# Fitting a minibinder to a heme-binding protein

How does a small helical protein hold on to a patch that is mostly oily but has charges at its rim? Nonpolar side chains offer little hydrogen bonding to steer a partner into place, so much depends on shape, while charged groups need water or a suitable neighbor. That is the problem posed by this site on a heme-binding protein from Alphaproteobacteria.

Target sequence: MKMRRDIDFRAAHVCVEAAVSHGLRIGAPLAAAVVDGSARLTAFLRSGSAFVRSTEIAVNKAETAAGFRMETGALYGMVKDNAAVLEGLRSLPGAALFGGGVPIMFADEVIGAIGVSGGSEDQDIECARAGIAAIEALLAGESQAFGNERGLADD

Starting minibinder, 81 residues: SEEYLEYMSNEELNAYLRKLRRIERRLRRPRRELARQIKAVGGGGEADRLKKQLFNVMMALIKVYMVIEIIKSILERRAAQ

Modelled complex:
């Protein structure tokens, strides 16, 4: 019997909204994407003035963070001095090797990831973390209840 | 160089995926245990030794994930034909 370890779509929605809203507050119009633990796109939000390529890049960062189970910036940091691994990763379609992709954790498991694009690398990371922070209470309560109303929308 | 994967059949690629996922599962426990041990030790030569071990485990995981993603990309491309 397999236990599903995926972020709920309502929490994913809150996550992208908080990330984009934080970006607007700090002057960085952004795109944010949340994928689940299988890297399936679950929520997406873009401010109207975000750079056109931000959509694709945000999704790529989320998918990379979910697939490698680590922050995309940390992934680059681990491999930057290994030319063969770095070359292999760069050849993967959609692999993002710069910051702004962050796994979403529950009980030491990756249940999804957020990707943010459109600001500086530091702004993208800050906004990704703001998105995760906005749903931390929802994630903490997830194991206590079962049903379709888990998530921020149950406030 | 992962070009040899392009010459494998879909059956062979799926068998390799199953092997890679088993390797990945086996590496998760030592990763967690090493991280916990490093935190408990706090610093010094013991922590440095453990950090080198953790780095090697994490690099092995990165290589496993990379090959998994390459195989998935090949299978997706073939399915679209």

The starting design lays its third helix across target residues including Phe68, Met78, Val79 and Leu92, with its second helix near the target's Arg69. Each mutant is built on the current lead, the best design so far, and compared with it. All structures and changes in binding here come from computation, not measurement.

## 1. M66N

The binder's Met66, in helix 3, rests against the target's Phe68, Gly88 and Leu89. M66N is predicted to be highly unfavorable for binding. The mutant has no reliably modelled placement on the target. A short, polar asparagine probably cannot replace methionine in such oily surroundings.

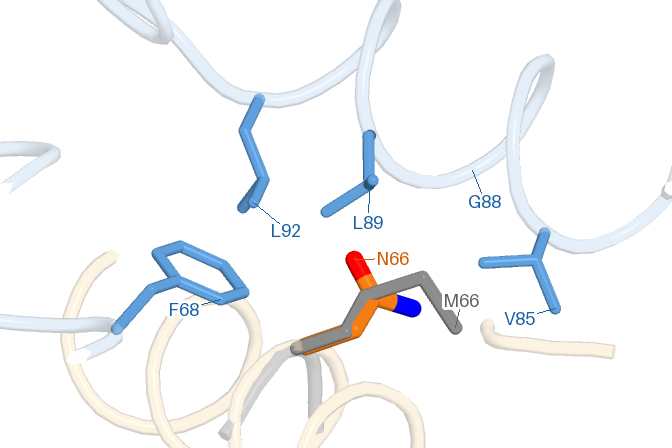
M66N overlaid on the earlier pose, with the old side chain in gray, the new one in orange, and target residues including Phe68, Gly88 and Leu89 in blue. Only one of the repeated predictions is pictured each time, with dashes for its possible hydrogen bonds; some don't hold up in repeat predictions, and the text doesn't count them.

## 2. F55A+M58L

Phe55 and Met58, earlier in binder helix 3, both lean on the target's Met78. With F55A+M58L, the binder is predicted to hold the target far less tightly. Its position becomes uncertain. Reduced coverage of Met78 is a plausible cause, though neither substitution can be blamed alone.

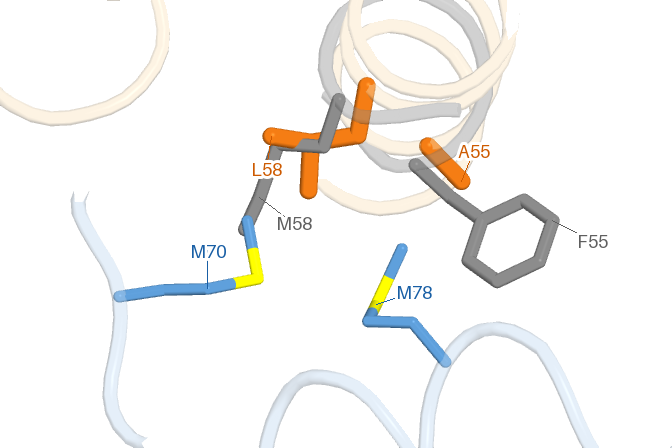
F55A+M58L overlaid on the earlier pose, beside target Met70 and Met78.

## 3. R31L

Arg31, in binder helix 2, makes no consistent contact with the target. Predicted binding by the R31L mutant falls far behind that of the current lead. No dependable complex emerges, and the contacts do not explain the loss.

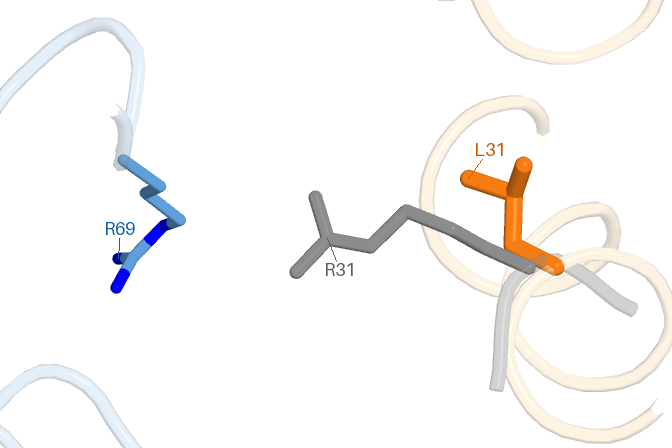
R31L overlaid on the earlier pose, with target Arg69.

## 4. E24W+M59H

The binder's Glu24, in helix 2, grazes target Arg69, while its Met59, in helix 3, sits against target Val79. If E24W+M59H is introduced, binding is expected to weaken sharply. The docking is too uncertain to interpret. The bulky tryptophan, the more polar histidine or both could be responsible.

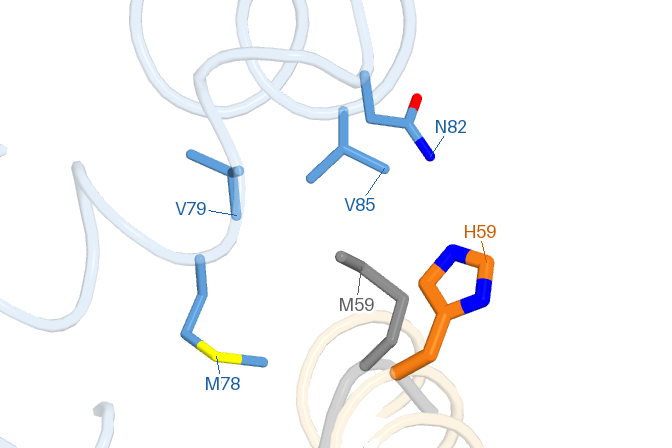
M59H overlaid on the earlier pose, near target Met78, Val79 and Val85.

## 5. R31M+E69D

Binder Arg31 has no regular partner on the target, whereas Glu69, in binder helix 3, lies against target Phe68 and Leu92. R31M+E69D is computed to be unfavorable for binding. Again the binder cannot be placed with confidence. The shorter aspartate may reach that surface less well, but its effect cannot be separated from that of R31M.

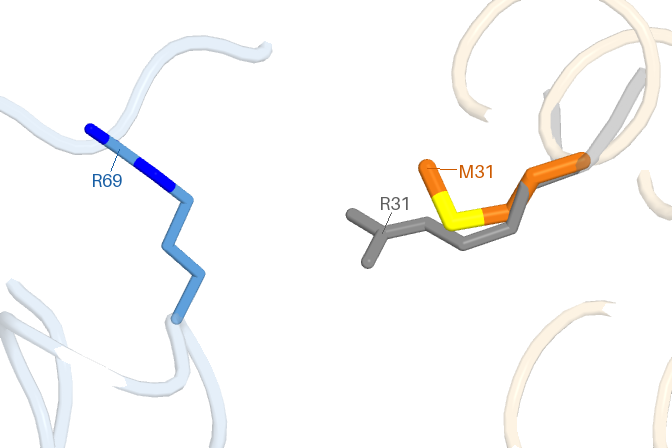
R31M overlaid on the earlier pose, with target Arg69.

## 6. M66W

This mutant puts tryptophan in place of binder Met66, which touches target Phe68, Gly88 and Leu89. With M66W, the modelled binder appears to bind much less tightly. It settles into no clear arrangement. Since both asparagine and tryptophan fare badly, the position probably needs methionine's slim, flexible shape as well as its oiliness.

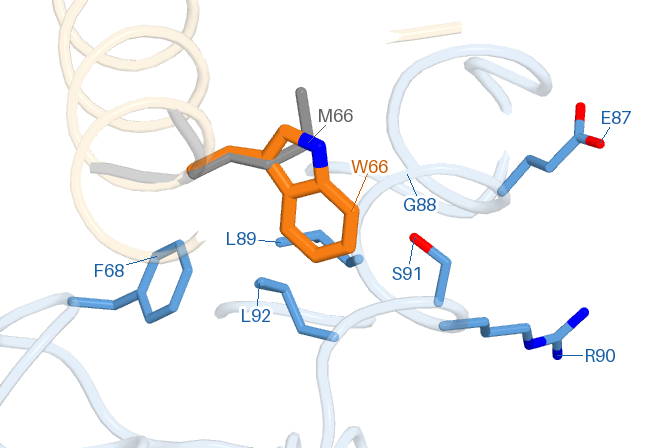
M66W overlaid on the earlier pose, among target Phe68, Gly88, Leu89 and Leu92.

## 7. E2F

Glu2 sits in a loop at the binder's N-terminus, without a lasting target contact. Predicted binding by the E2F mutant far surpasses that of the current lead, so it takes over from the starting design. The new ring only brushes target Gly88, too little to explain so large a gain. Removing a charge near the oily patch may contribute.

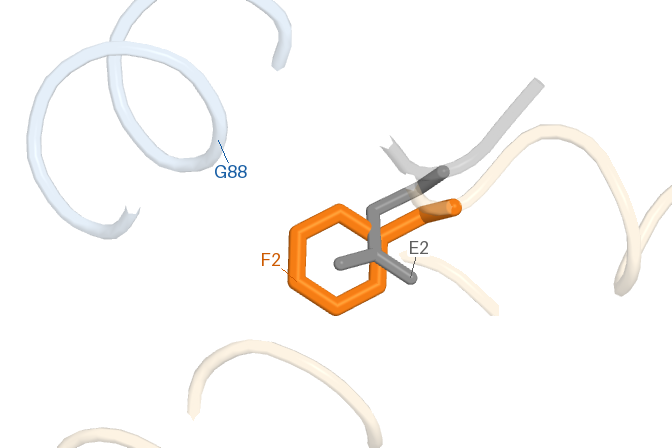
E2F beside target Gly88.

## 8. I70A

The binder's Ile70, in helix 3, presses on target Leu92. If I70A is introduced, binding is predicted to weaken greatly. Alanine hardly reaches Leu92, and the binder shifts on the target. The current lead seems to rely on isoleucine's bulk to seat this end of the helix.

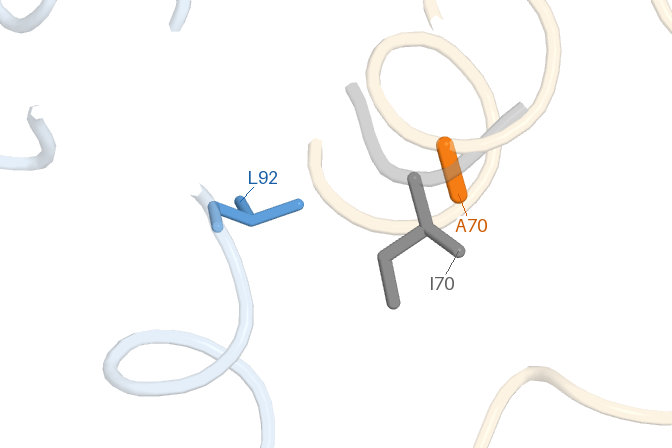
I70A beside target Leu92.

## 9. Y65W

Tyr65, in binder helix 3, lies against target Phe68 and Arg69. Y65W is predicted to be neutral for binding and is not kept. Tryptophan retains both contacts and adds target Met70, a reminder that touching more residues need not improve a design.

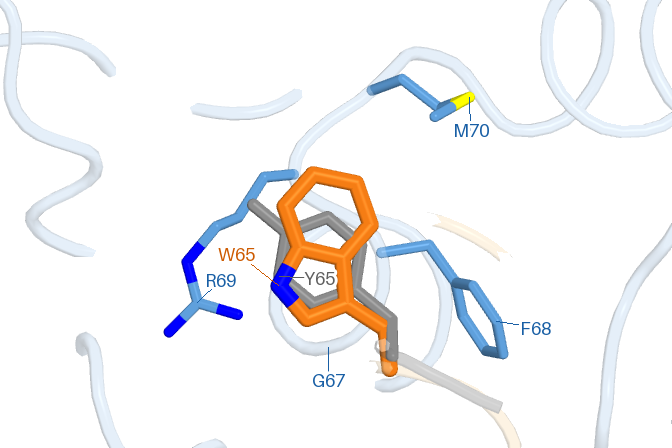
Y65W with target Phe68, Arg69 and Met70.

## 10. M58F

In the current lead, binder Met58 only skims target Met70 and Met78. With M58F, the binder is expected to bind less tightly. Phenylalanine does settle against Met78, so the contacts offer no obvious reason. A rigid ring may fit this spot less comfortably than a flexible chain.

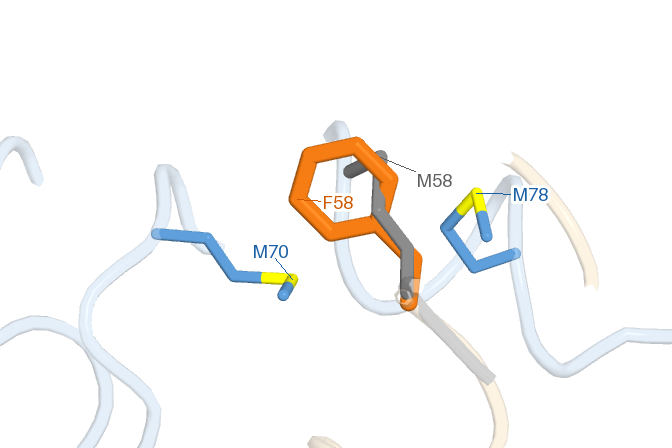
M58F with target Met70 and Met78.

## 11. R28Q+E69W

Arg28, in binder helix 2, holds its positive charge near that of target Arg69. The binder's Glu69 rests on target Phe68 and Leu92. Computed binding by the R28Q+E69W mutant surpasses that of the current lead, and both substitutions are carried forward alongside E2F.

Binder Trp69 keeps the old contacts, spreads onto target Glu63, Thr64, Pro93, Gly94 and Ala95, and hydrogen-bonds to the Pro93 backbone. Binder Gln28 has no stable partner, and target Val85 now meets the binder's Met59 instead of its Lys63. Burying a broad ring and relieving charge repulsion could both help, but their shares are unknown.

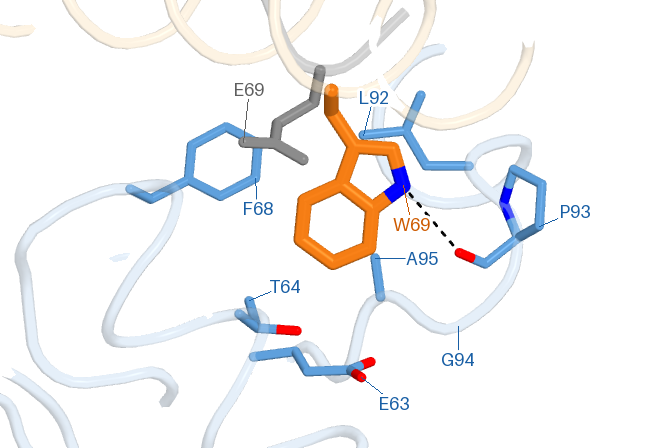
E69W among target Glu63, Thr64, Phe68 and Leu92 through Ala95.

## 12. E24Y+I62F

Binder Glu24 now forms a salt bridge with target Arg69. Ile62, in binder helix 3, nestles among target Phe68, Met70, Leu75, Met78 and Val79. If E24Y+I62F is introduced, predicted binding stays about the same, so the current lead stands.

Phe62 keeps the same neighbors, while Tyr24 lies against target Arg69 and hydrogen-bonds to it and to the target's Gly67 backbone. Arg69 also gains a hydrogen bond from binder Gln28, loses contact with binder Tyr65 and has the like charge of binder Arg31 nearby. Binder Arg32 meets target Glu109. These gains and losses may simply cancel.

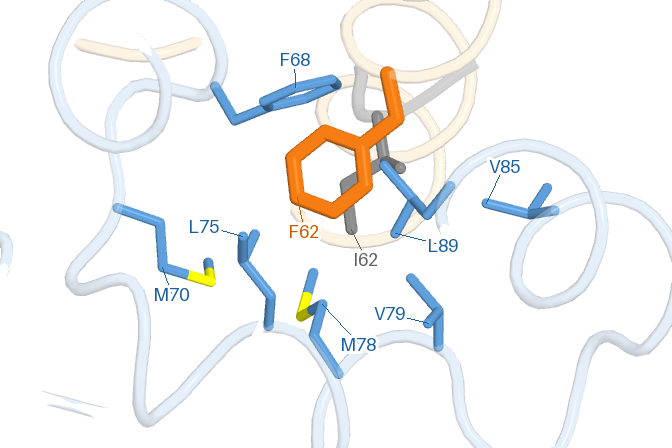
I62F among target Phe68, Met70, Leu75, Met78 and Val79.

## 13. R31W

In the current lead, binder Arg31 still lacks a persistent target contact. R31W is predicted to be unfavorable for binding. Tryptophan finds no partner either, so the cause is probably indirect. Every mutant with a hydrophobic residue here has lost ground, suggesting that the position prefers a polar side chain.

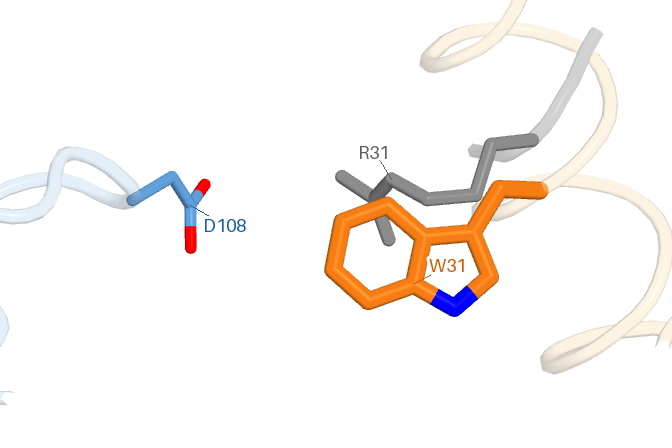
R31W with target Asp108.

## 14. R31Q+F55Y

This pair changes the binder's unengaged Arg31 and its Phe55, which covers target Met78. With R31Q+F55Y, the modelled binder appears to bind about as tightly, and neither substitution is retained. Gln31 stays unengaged, Tyr55 still covers Met78, and binder Lys72 gains a salt bridge to target Asp155. Keeping one position polar and the other aromatic may be enough.

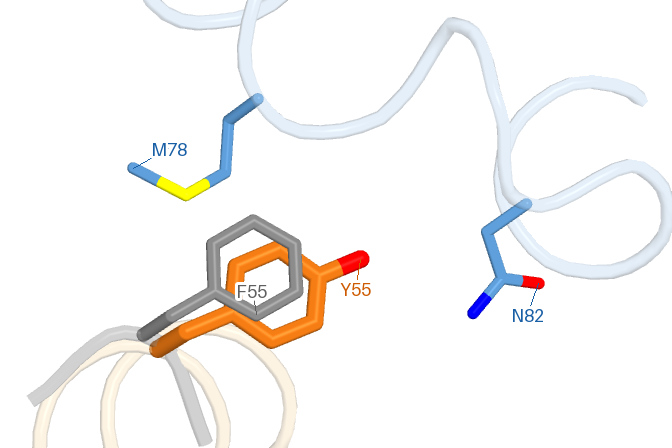
F55Y with target Met78 and Asn82.

## 15. R25Q

Arg25, in binder helix 2, has no sustained contact with the target. Predicted binding by the R25Q mutant resembles that of the current lead, which stays in place. Glutamine also remains out of the interface, so this charge seems to matter little.

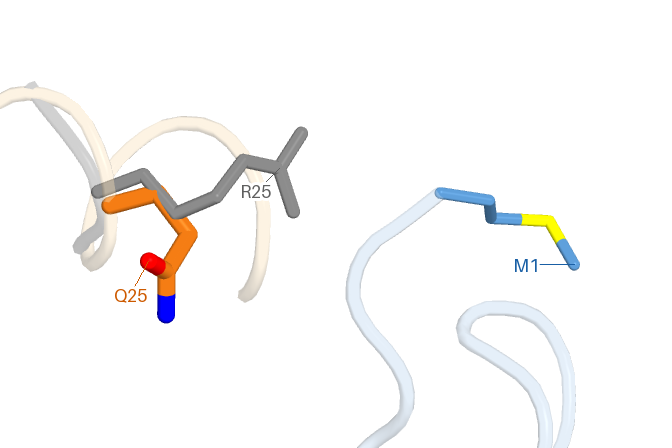
R25Q with target Met1.

## 16. Y65R

Here arginine replaces binder Tyr65, the neighbor of target Phe68 and Arg69. If Y65R is introduced, binding is expected to stay about the same, and tyrosine remains in the current lead. Arginine touches both residues and hydrogen-bonds to the Phe68 backbone, while binder Lys63 regains target Val85. Those additions may offset the cost of a positive charge beside Arg69.

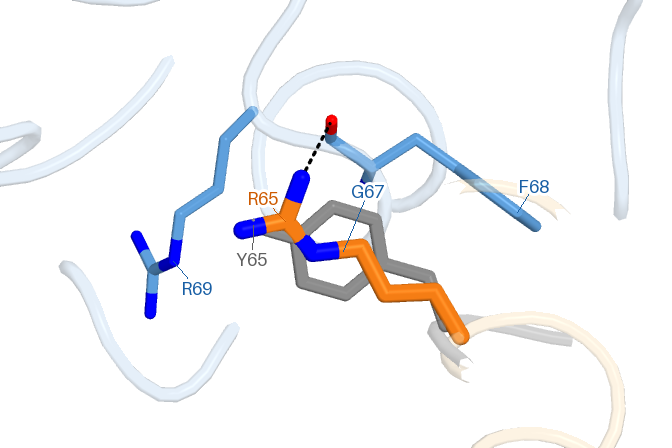
Y65R with target Gly67, Phe68 and Arg69.

## 17. F55W

The ring of binder Phe55 rests on target Met78. F55W is computed to be neutral for binding and is not adopted. Tryptophan maintains that contact, while binder Met59 loses touch with target Val79. Phenylalanine apparently supplies all the ring surface this position can use.

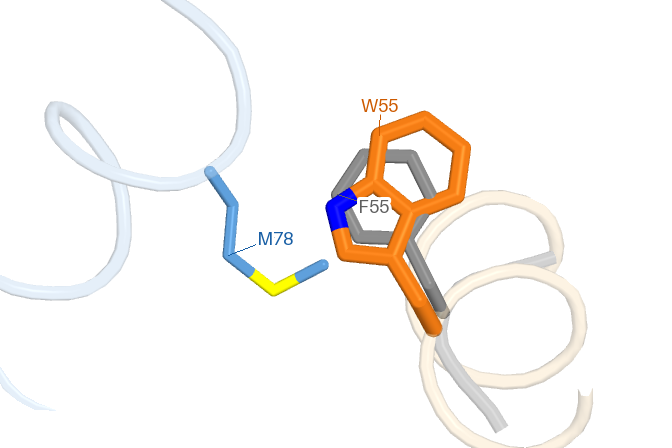
F55W beside target Met78.

## 18. I70A

Binder Ile70 still presses on target Leu92, now in a design carrying R28Q+E69W. With I70A, the binder is predicted to bind more tightly, and the mutant becomes the current lead.

Ala70 makes only glancing contact with Leu92, but binder Phe2 now sits firmly against target Gly88 and Leu92, and binder Met66 reaches target Val85. The same substitution is very costly in mutant 8. Perhaps Trp69 now anchors this end of the helix, letting the smaller residue make room for Phe2.

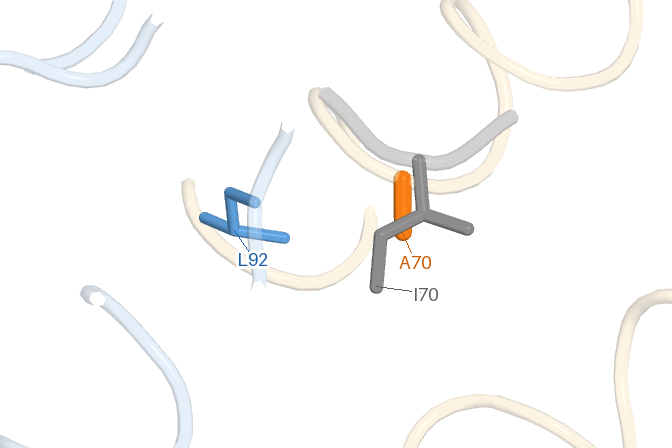
I70A with target Leu92.

## The final design

The best design overall carries E2F+R28Q+E69W+I70A. It is predicted to bind far better than the start, with a confidently modelled interface.

Final sequence: SFEYLEYMSNEELNAYLRKLRRIERRLQRPRRELARQIKAVGGGGEADRLKKQLFNVMMALIKVYMVIWAIKSILERRAAQ

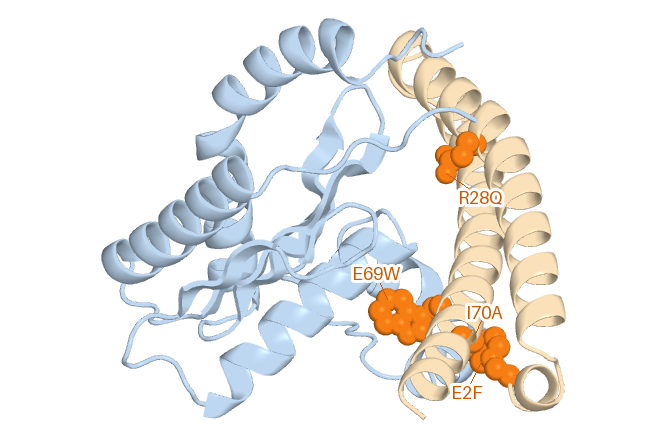
The whole final complex, with the target in pale blue, the binder in pale orange and the side chains of E2F+R28Q+E69W+I70A as orange spheres.

## What this target wants

The predictions favor a largely nonpolar face on binder helix 3. At its center, Ile62 and a slim, flexible Met66 cover the target surface around Phe68, Leu75 and Leu89. Toward target Met78 and Val79, the favored binder has an aromatic ring at 55 and methionines at 58 and 59. Binder position 65 is more forgiving, accepting tyrosine, tryptophan or arginine.

Around the target's Leu92 and Pro93, the preferred binder combines Trp69, with its backbone hydrogen bond, Phe2 and a small Ala70, while its Ser73 also touches Pro93. Near target Arg69, it offers a salt bridge from Glu24 and a neutral residue at 28.

The predictions argue against asparagine or tryptophan at binder position 66, phenylalanine at 58 and hydrophobic residues at 31. They also warn against trimming a contact without regard to its surroundings: alanine at binder position 70 is favored only once R28Q+E69W is in place.